# A nanobody against a LACTB2 winged helix domain

A lone tryptophan sits on one helix of the target, a bacterial LACTB2 winged helix domain-containing protein, in a site that mixes hydrophobic and charged side chains. The binder is a nanobody. All structures and outcomes here are computed by a structural model, so they are plausible predictions that no measurement has checked.

Target sequence: MVPSGHGEPIVDHVALIDDRIAKHERRKEKIYKLIAEQPRSGFELAQAIWGNVAVTQAFLTLSEVIGHADLLVNEGRVREAKDGEVVRYEATA

Starting nanobody: EVQLVESGGGLVQAGGSLRLSCVASGITEPSDTMAWYRQPPGNERDWVATIRVRGINYADSVKGRFTVSRDNAKNTLYLQMNSLEPEDTATYYCWDDDNFIWGQGTLVTVSS

Computed backbone of the complex, before any changes:
């Protein structure tokens, strides 16, 4: 998702669905690599990806990374680790 | 690994034109969604334009003056900037939404 506030209708459903699946997989793998470098919270992931845009678009950027990180948790590749008040994702392997 | 490298920035007089390029390397297929952002000195990075398979959208401040295009055979995204104004002075960044990656930026300075 580009933090621009633009939403466009999908008009070529089959080709767009296949492309969106591939896009989601590439994004998920990028997020996994960031988590594998070091444990990161959702906010730290958004900042690593978007820099200061993560601050001005916090709801959208945080929602994007949490969605992918939750998929990684469900796949067993990442787990949540709590250290005091902060929850960070970390790689299981 | 995917990398984006912008080029084409420089010093230009108001009313002038520049064309920026963003070359992607380390990709196996062209990205569906790419964008241009800009960061004026001392300010936050602002959206300029987005190109998707099915369309192009522009920020109101650049509509009619800037044109985005792409050449997938060269893995290159372009920004043609016409009728430049001093407020267009910024570092321009390429964004690849498919791979979550920024370029390093290219500085555009528009003088009066």
């Amino acid at each position: 998702m580009v933090p621009s506030g633009h939403g466009e209708p999908i008009v070529d459903h089959v080709a767009l669905i296949d492309d969106r699946i591939a896009k989601h997989e590439r994004r998920k793998e990028k997020i996994y690599k960031l988590i594998a470098e070091q444990p990161r919270s959702g906010f730290e992931l958004a900042q690593a990806i978007w820099g200061n845009v993560a601050v001005t678009q916090a709801f959208l950027t945080l929602s994007e990374v949490i969605g992918h990180a939750d998929l990684l948790v469900n796949e067993g590749r990442v787990r949540e680790a709590k250290d005091g008040e902060v929850v960070r994702y970390e790689a299981t392997a | 690994e995917v990398q984006l490298v912008e080029s084409g920035g420089g010093l230009v007089q108001a009313g002038g034109s520049l064309r920026l390029s963003c070359v992607a390397s380390g990709i196996t297929e062209p990205s569906d969604t790419m964008a241009w952002y800009r960061q004026p000195p001392g300010n936050e990075r602002d959206w300029v334009a987005t190109i998707r398979v099915r369309g192009i959208n522009y920020a109101d401040s650049v509509k009619g003056r800037f044109t985005v295009s792409r050449d997938n055979a060269k893995n290159t995204l372009y920004l043609q900037m016409n009728s430049l104004e001093p407020e267009d002075t910024a570092t321009y960044y390429c964004w690849d939404d498919d791979n979550f990656i920024w370029g390093q930026g290219t500085l555009v300075t528009v003088s009066s």

Numbering is sequential along each chain and follows no antibody scheme. Residues belong to the binder unless identified as the target's. Each trial changes the parent, the best design so far. The first parent is the starting nanobody, which has no reliably predicted position on the target.

## The CDR loops and the target's helical face

Trial 1 is E29->V/N57->S, and in summary it is a neutral change for predicted binding. V29 in CDR1 rests against target D19, while S57 in CDR2 finds no lasting partner. The parent offers no dependable contacts for comparison, and it stays in place.

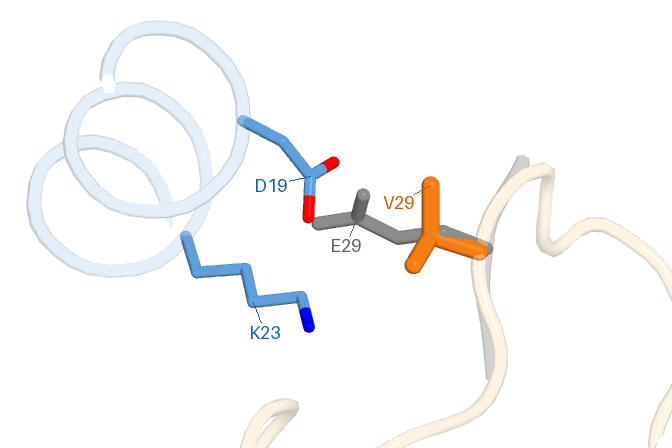
E29->V near target D19 and K23, with the old binder laid onto the new pose, the old side chain in gray, the new one in orange and target residues in blue. In every panel, a dashed line is a polar contact in that particular model; only those that persist from model to model count as bonds in the text.

Should N99->Q/F100->R be made, as in trial 2, recognition of the target is expected to deteriorate. In CDR3, an amide side chain lengthens and an aromatic ring gives way to a positive charge. Neither design has a settled pose, so contacts cannot explain the decline.

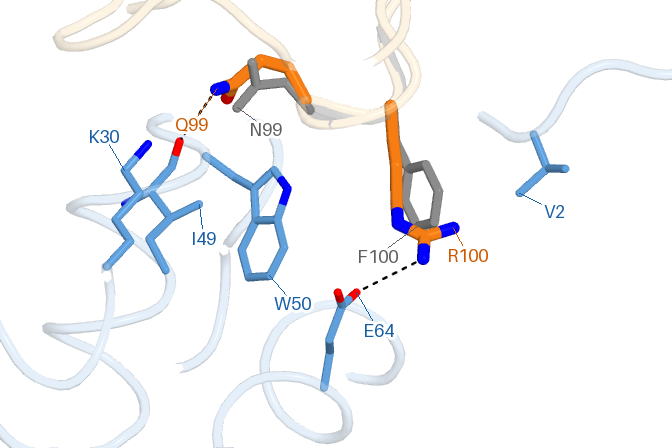
N99->Q/F100->R with target K30, I49, W50 and E64, the old binder overlaid on the new pose.

In trial 3, the model suggests that T50->Y/R52->D/F100->Q leaves affinity lower than before. CDR2 gains a ring and has a charge reversed, while CDR3 trades its phenylalanine for a polar amide. The nanobody's placement remains uncertain, and no single change can be blamed.

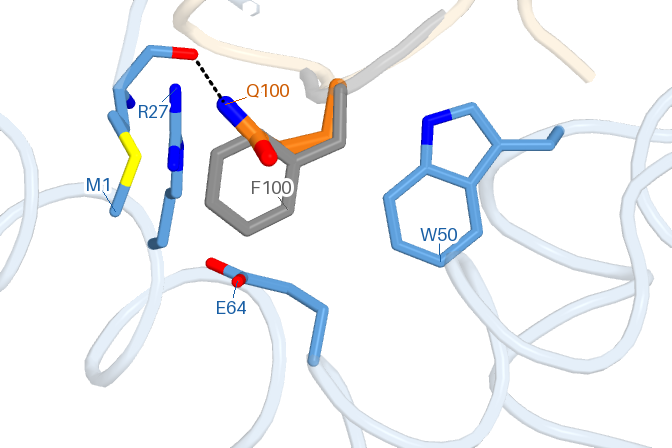
F100->Q with target R27, W50 and E64, the old binder overlaid on the new pose.

Upon R52->V/D97->T/D98->S, in trial 4, the complex is predicted to form less readily. These changes remove a positive charge from CDR2 and two negative charges from CDR3. The acids might suit the site's lysines and arginines, but there is no trustworthy pose to confirm it.

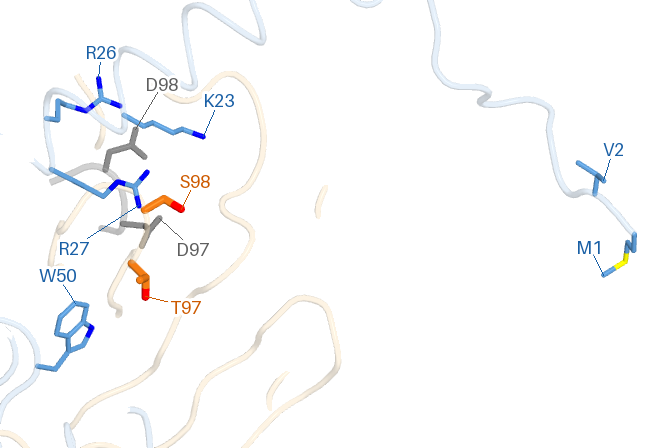
D97->T/D98->S with target K23, R26, R27 and W50.

On the prediction for trial 5, Y58->Q/D98->R/F100->K would make binding weaker. CDR2 and CDR3 each lose an aromatic ring, and CDR3 becomes considerably more positive. Repulsion from the target's basic residues is conceivable, though the pose is again unresolved. The starting nanobody remains the parent.

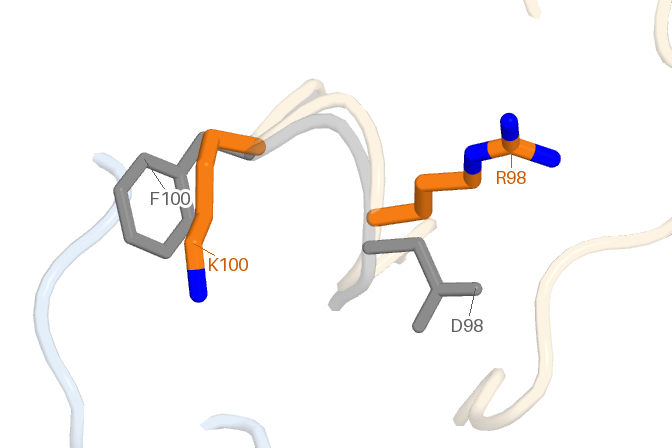
D98->R/F100->K, the old binder overlaid on the new pose, with no target residue near enough to draw.

## CDR3 and the surface from target K23 to W50

Trial 6 is R54->E/F100->W, which in summary is a large predicted improvement. The nanobody now has a defined pose. W100 lies against target I31, I49 and W50, and also against target R27, K30, E64 and H68. A broad indole ring plausibly suits this pocket of hydrophobic groups and long polar side chains. E54 in CDR2 holds no steady contact, so W100 is the likelier cause, though the two are not tested apart. Both changes carry forward.

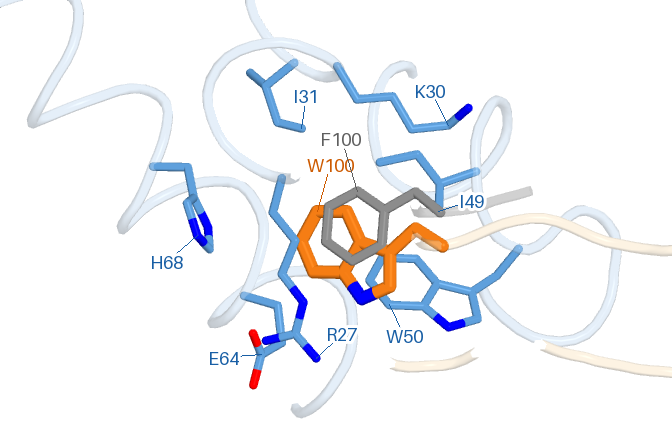
F100->W among target R27, K30, I31, I49, W50, E64 and H68.

Should E29->V/N99->L be made, as in trial 7, predicted recognition will deteriorate. V29 replaces an acid uncomfortably close to target D19, packs against that residue and forms a backbone hydrogen bond to target K23. L99 gives up the asparagine's hydrogen bond to target R26 and leans on target K23 and R26. The trade looks reasonable, and the contacts do not clearly explain the loss.

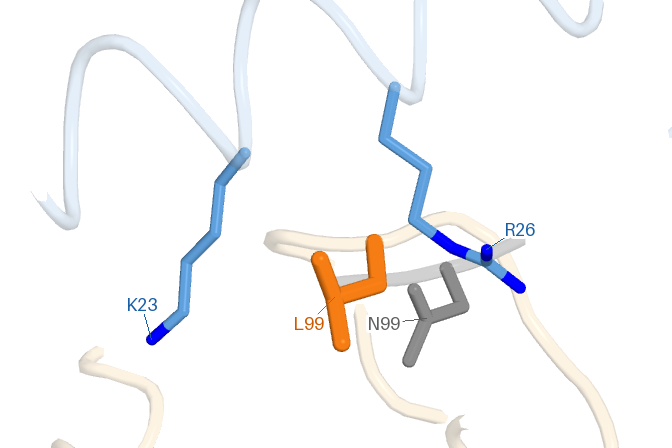
N99->L beside target K23 and R26.

For trial 8, the model suggests that D32->E/D97->E/W100->F lowers affinity. In the parent, D32 forms a salt bridge with target K23, and D97 forms one with target R27. The longer glutamates lose these pairings and approach like charges, target D19 and E64 respectively. F100 stays in the pocket but no longer reaches target K30. Misplaced charges and the smaller ring may both contribute.

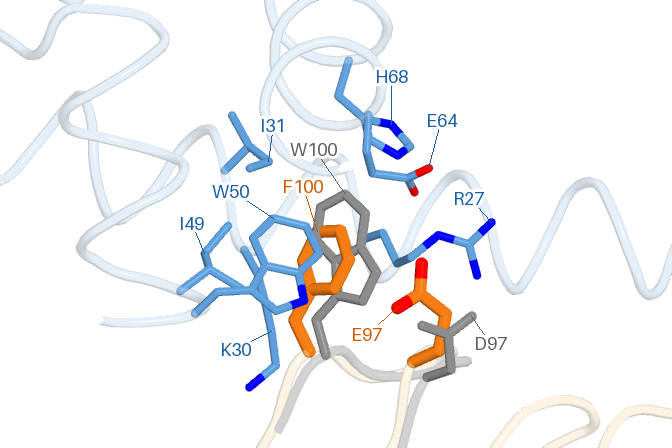
D97->E/W100->F with target R27, K30, W50 and E64.

Upon P30->A/D97->Q/N99->L, in trial 9, the modelled complex forms more readily. A30 grazes target K23, where the proline had no stable contact. Q97 surrenders the salt bridge and backbone hydrogen bond to target R27, and L99 again swaps its bond to target R26 for packing. In CDR1, E29 escapes the repulsion of target D19 and bonds through its backbone to target K23, while D32 gains a salt bridge with target R20. Removing the proline may let that loop settle better. This design becomes the parent.

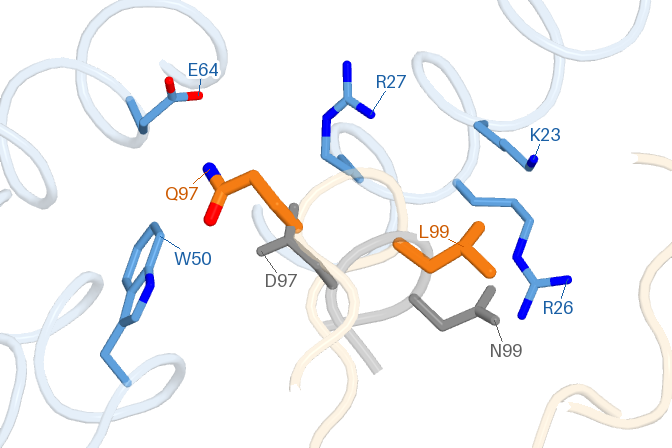
D97->Q/N99->L with target K23, R26, R27, W50 and E64.

## CDR1 and the helix around target D19

Trial 10 is S31->W/V53->P, in summary a large setback for predicted binding. The hydrogen bond from S31 to target K23 disappears, and the tryptophan finds nothing to hold. E29 also loses its backbone bond to target K23 and again sits near the charge of target D19. Position 53 in CDR2 has no steady contact before or after, although proline could distort that loop.

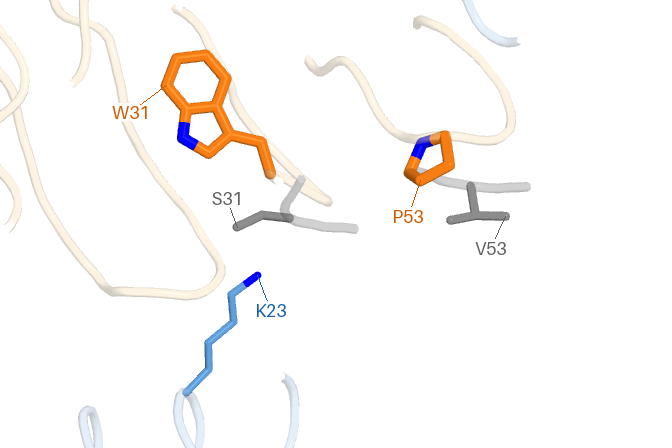
S31->W/V53->P with target K23.

Should E29->V/S31->W/T33->V be made, as in trial 11, recognition is predicted to improve greatly. W31 again gives up the serine's bond to target K23, but now lies along target A15, L16 and D19, a helical surface that a flat ring can cover. V29 only brushes target K23, while T28 takes over the backbone bond to it and I27 packs against it. V33 makes no lasting contact. The gain comes despite D32 nearing target D19 and L99 leaving target R26. The contrast with trial 10 suggests that W31 depends on the changes accompanying it. All three changes pass into the new parent.

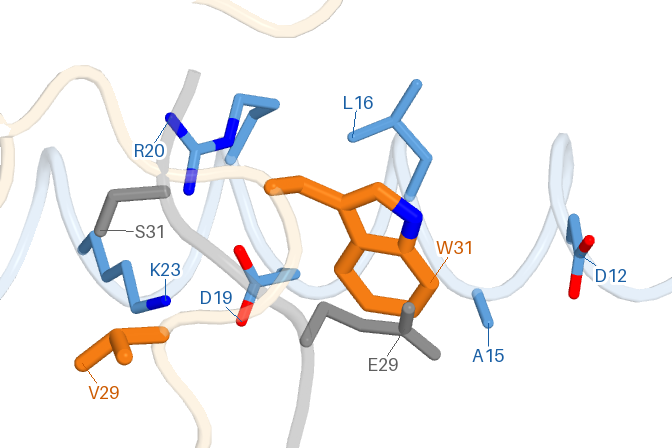
E29->V/S31->W with target A15, L16, D19 and K23.

In trial 12, the model suggests that W31->T/N57->T/Q97->D leaves affinity below the parent's. The small T31 keeps only target L16 from the tryptophan's patch, and position 57 remains without a partner. D97 regains its bonds to target R27, but D98 loses its own salt bridge there, and L99 and W100 lose backbone bonds to target K30. The neighbouring acids may be competing for one arginine.

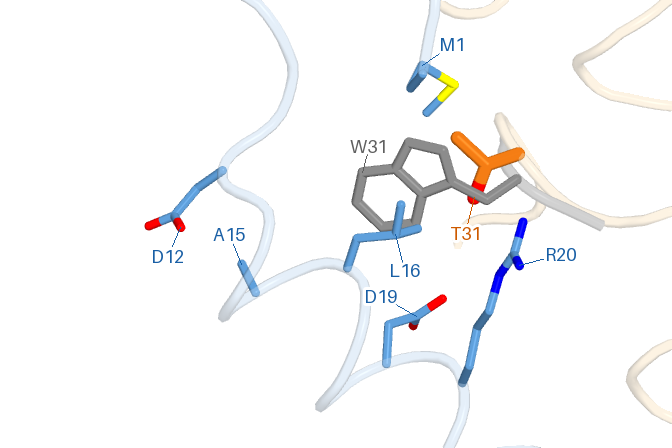
W31->T with target A15, L16, D19 and R20.

## Target K23, R27 and the W50 pocket

Upon I27->V/D32->E/D98->E, in trial 13, the complex is expected to form less readily. The shorter V27 only skims target K23, and T28 loses its backbone bond to that lysine. E32 keeps the aspartate's contacts, while E98 retains target R27 and adds a salt bridge with target R20. The looser hold of CDR1 on target K23 may outweigh the added charge pair.

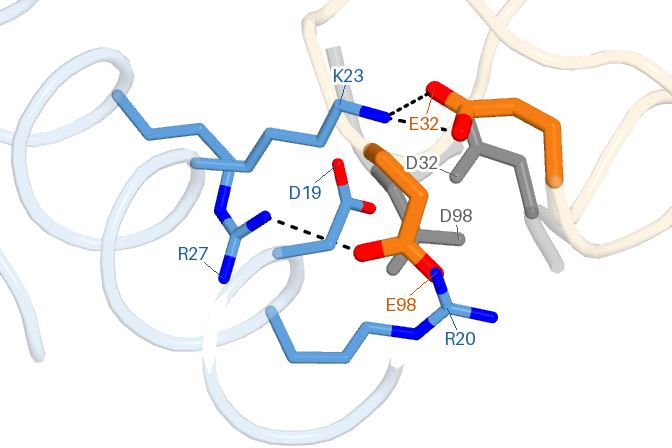
D32->E/D98->E with target D19, R20, K23 and R27.

On the prediction for trial 14, T28->Y/D32->K/W100->D would make binding far weaker. The nanobody can no longer be placed with confidence. A positive charge replaces the acid that paired with target K23, and a bulky ring arrives where T28 bonded to the same lysine. A small acid also replaces the indole in the pocket, where burying a charge would probably be costly.

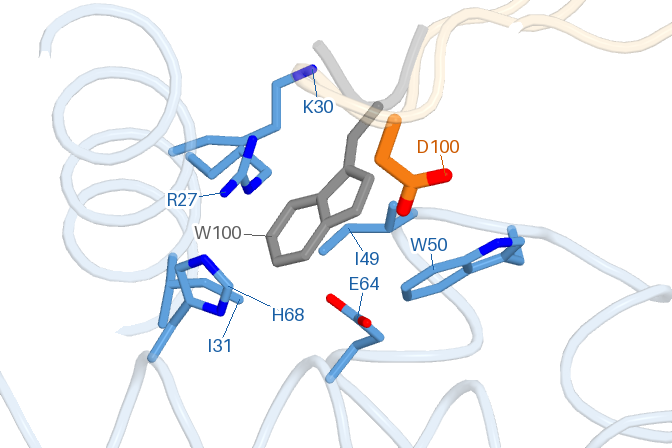
W100->D with target R27, K30, I31, I49 and W50, the variant laid onto the parent's pose.

Trial 15 is V29->I/W95->A/D98->G, and the summary is a large predicted setback. W95 in CDR3 rests against target W50, which alanine cannot reach. G98 keeps the backbone bond to target R27 but has no side chain for the salt bridge, and I29 loses the valine's faint contact with target K23. The two CDR3 truncations seem the likelier causes.

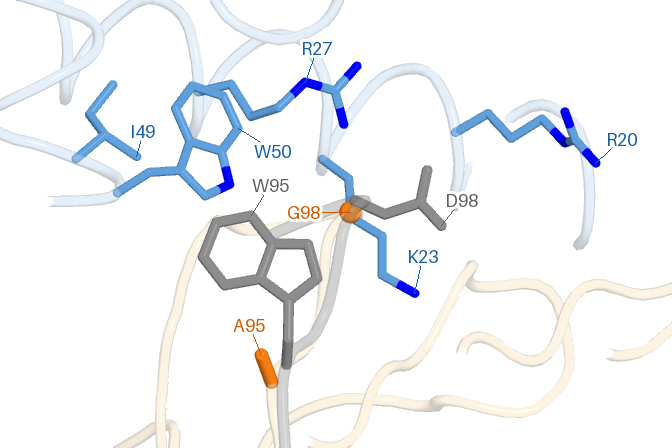
W95->A/D98->G with target K23, R27, I49 and W50.

Should W95->V/Q97->V/D98->E be made, as in trial 16, modelled recognition will deteriorate sharply. Both valines touch target W50, and the salt bridge from position 98 moves from target R27 to target K23. The pose shifts, bringing framework Y37 and R45 against target W50. Meanwhile I27 and T28 let go of target K23, and W31 leaves target D19. The new framework contacts apparently fail to repay these losses.

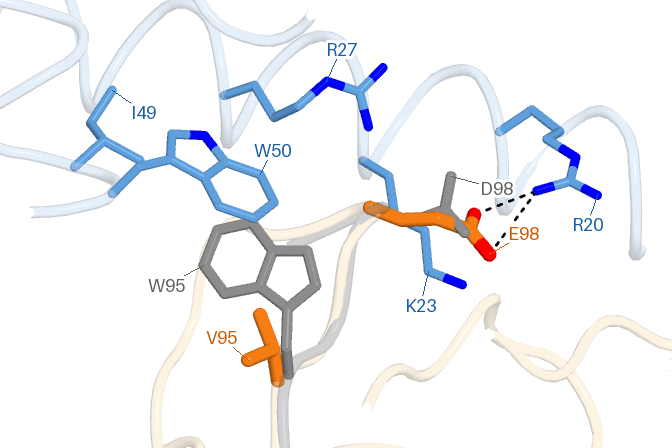
W95->V/D98->E with target R20, K23, R27 and W50.

For trial 17, the model suggests that D32->W/W95->M/D98->W leaves affinity far lower than before. Bulky rings replace the acids that paired with target K23 and R27, and a flexible methionine replaces the ring against target W50. No reliable pose remains, so lost charge pairing and crowding are only possible explanations.

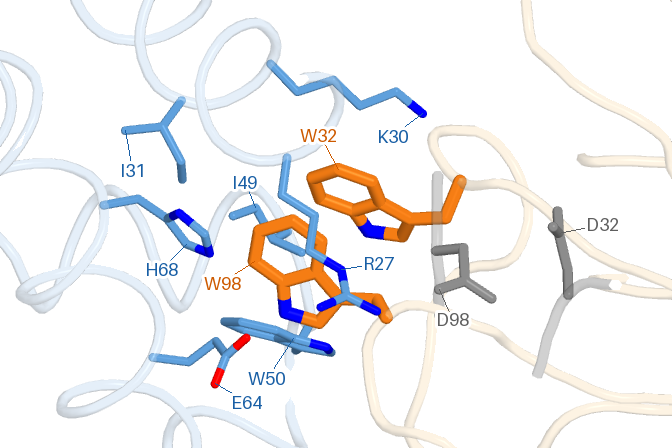
D32->W/D98->W with target R27, K30, W50 and E64.

## What the target wants from a binder

The best design overall comes from trial 11. It carries E29->V/P30->A/S31->W/T33->V/R54->E/D97->Q/N99->L/F100->W, has a confidently modelled interface and is predicted to bind far better than the starting nanobody.

Final nanobody: EVQLVESGGGLVQAGGSLRLSCVASGITVAWDVMAWYRQPPGNERDWVATIRVEGINYADSVKGRFTVSRDNAKNTLYLQMNSLEPEDTATYYCWDQDLWIWGQGTLVTVSS

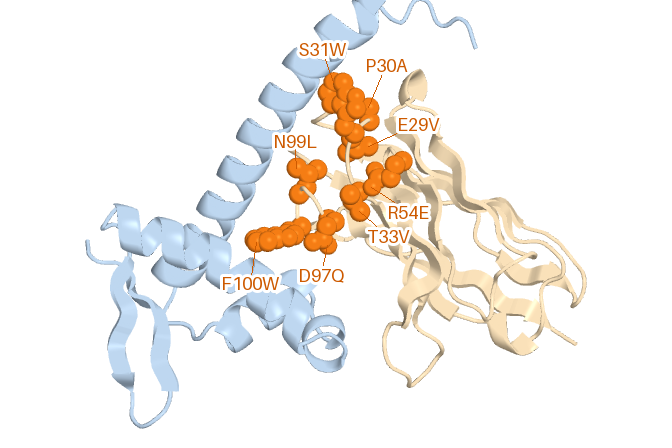
The whole final complex, with the target in pale blue, the binder in pale orange and side chains that differ from the start as orange spheres.

The predictions favor large aromatic side chains at three binder positions. W100 fills the pocket around target I31, I49 and W50, W95 also meets target W50, and W31 covers target A15, L16 and D19. The framework supports them, with Y37, R45 and W102 against target V53 and a hydrogen bond from W102 to the backbone of target I49.

Along the basic helix, the predictions favor short acids, with D32 paired to target K23 and D98 to target R27. Aliphatic I27 and L99 pack against target K23, and backbone bonds link T28 to that lysine and L99 and W100 to target K30. Position 97 does not need a charge.

The predictions disfavor designs that shrink the tryptophans, put a charge at position 100, or replace the aspartates at 32 and 98, even with glutamate. Every trial combines changes, so these preferences are inferred from groups. S31->W and N99->L each appear in both a gain and a loss, and are best judged together with the loops around them.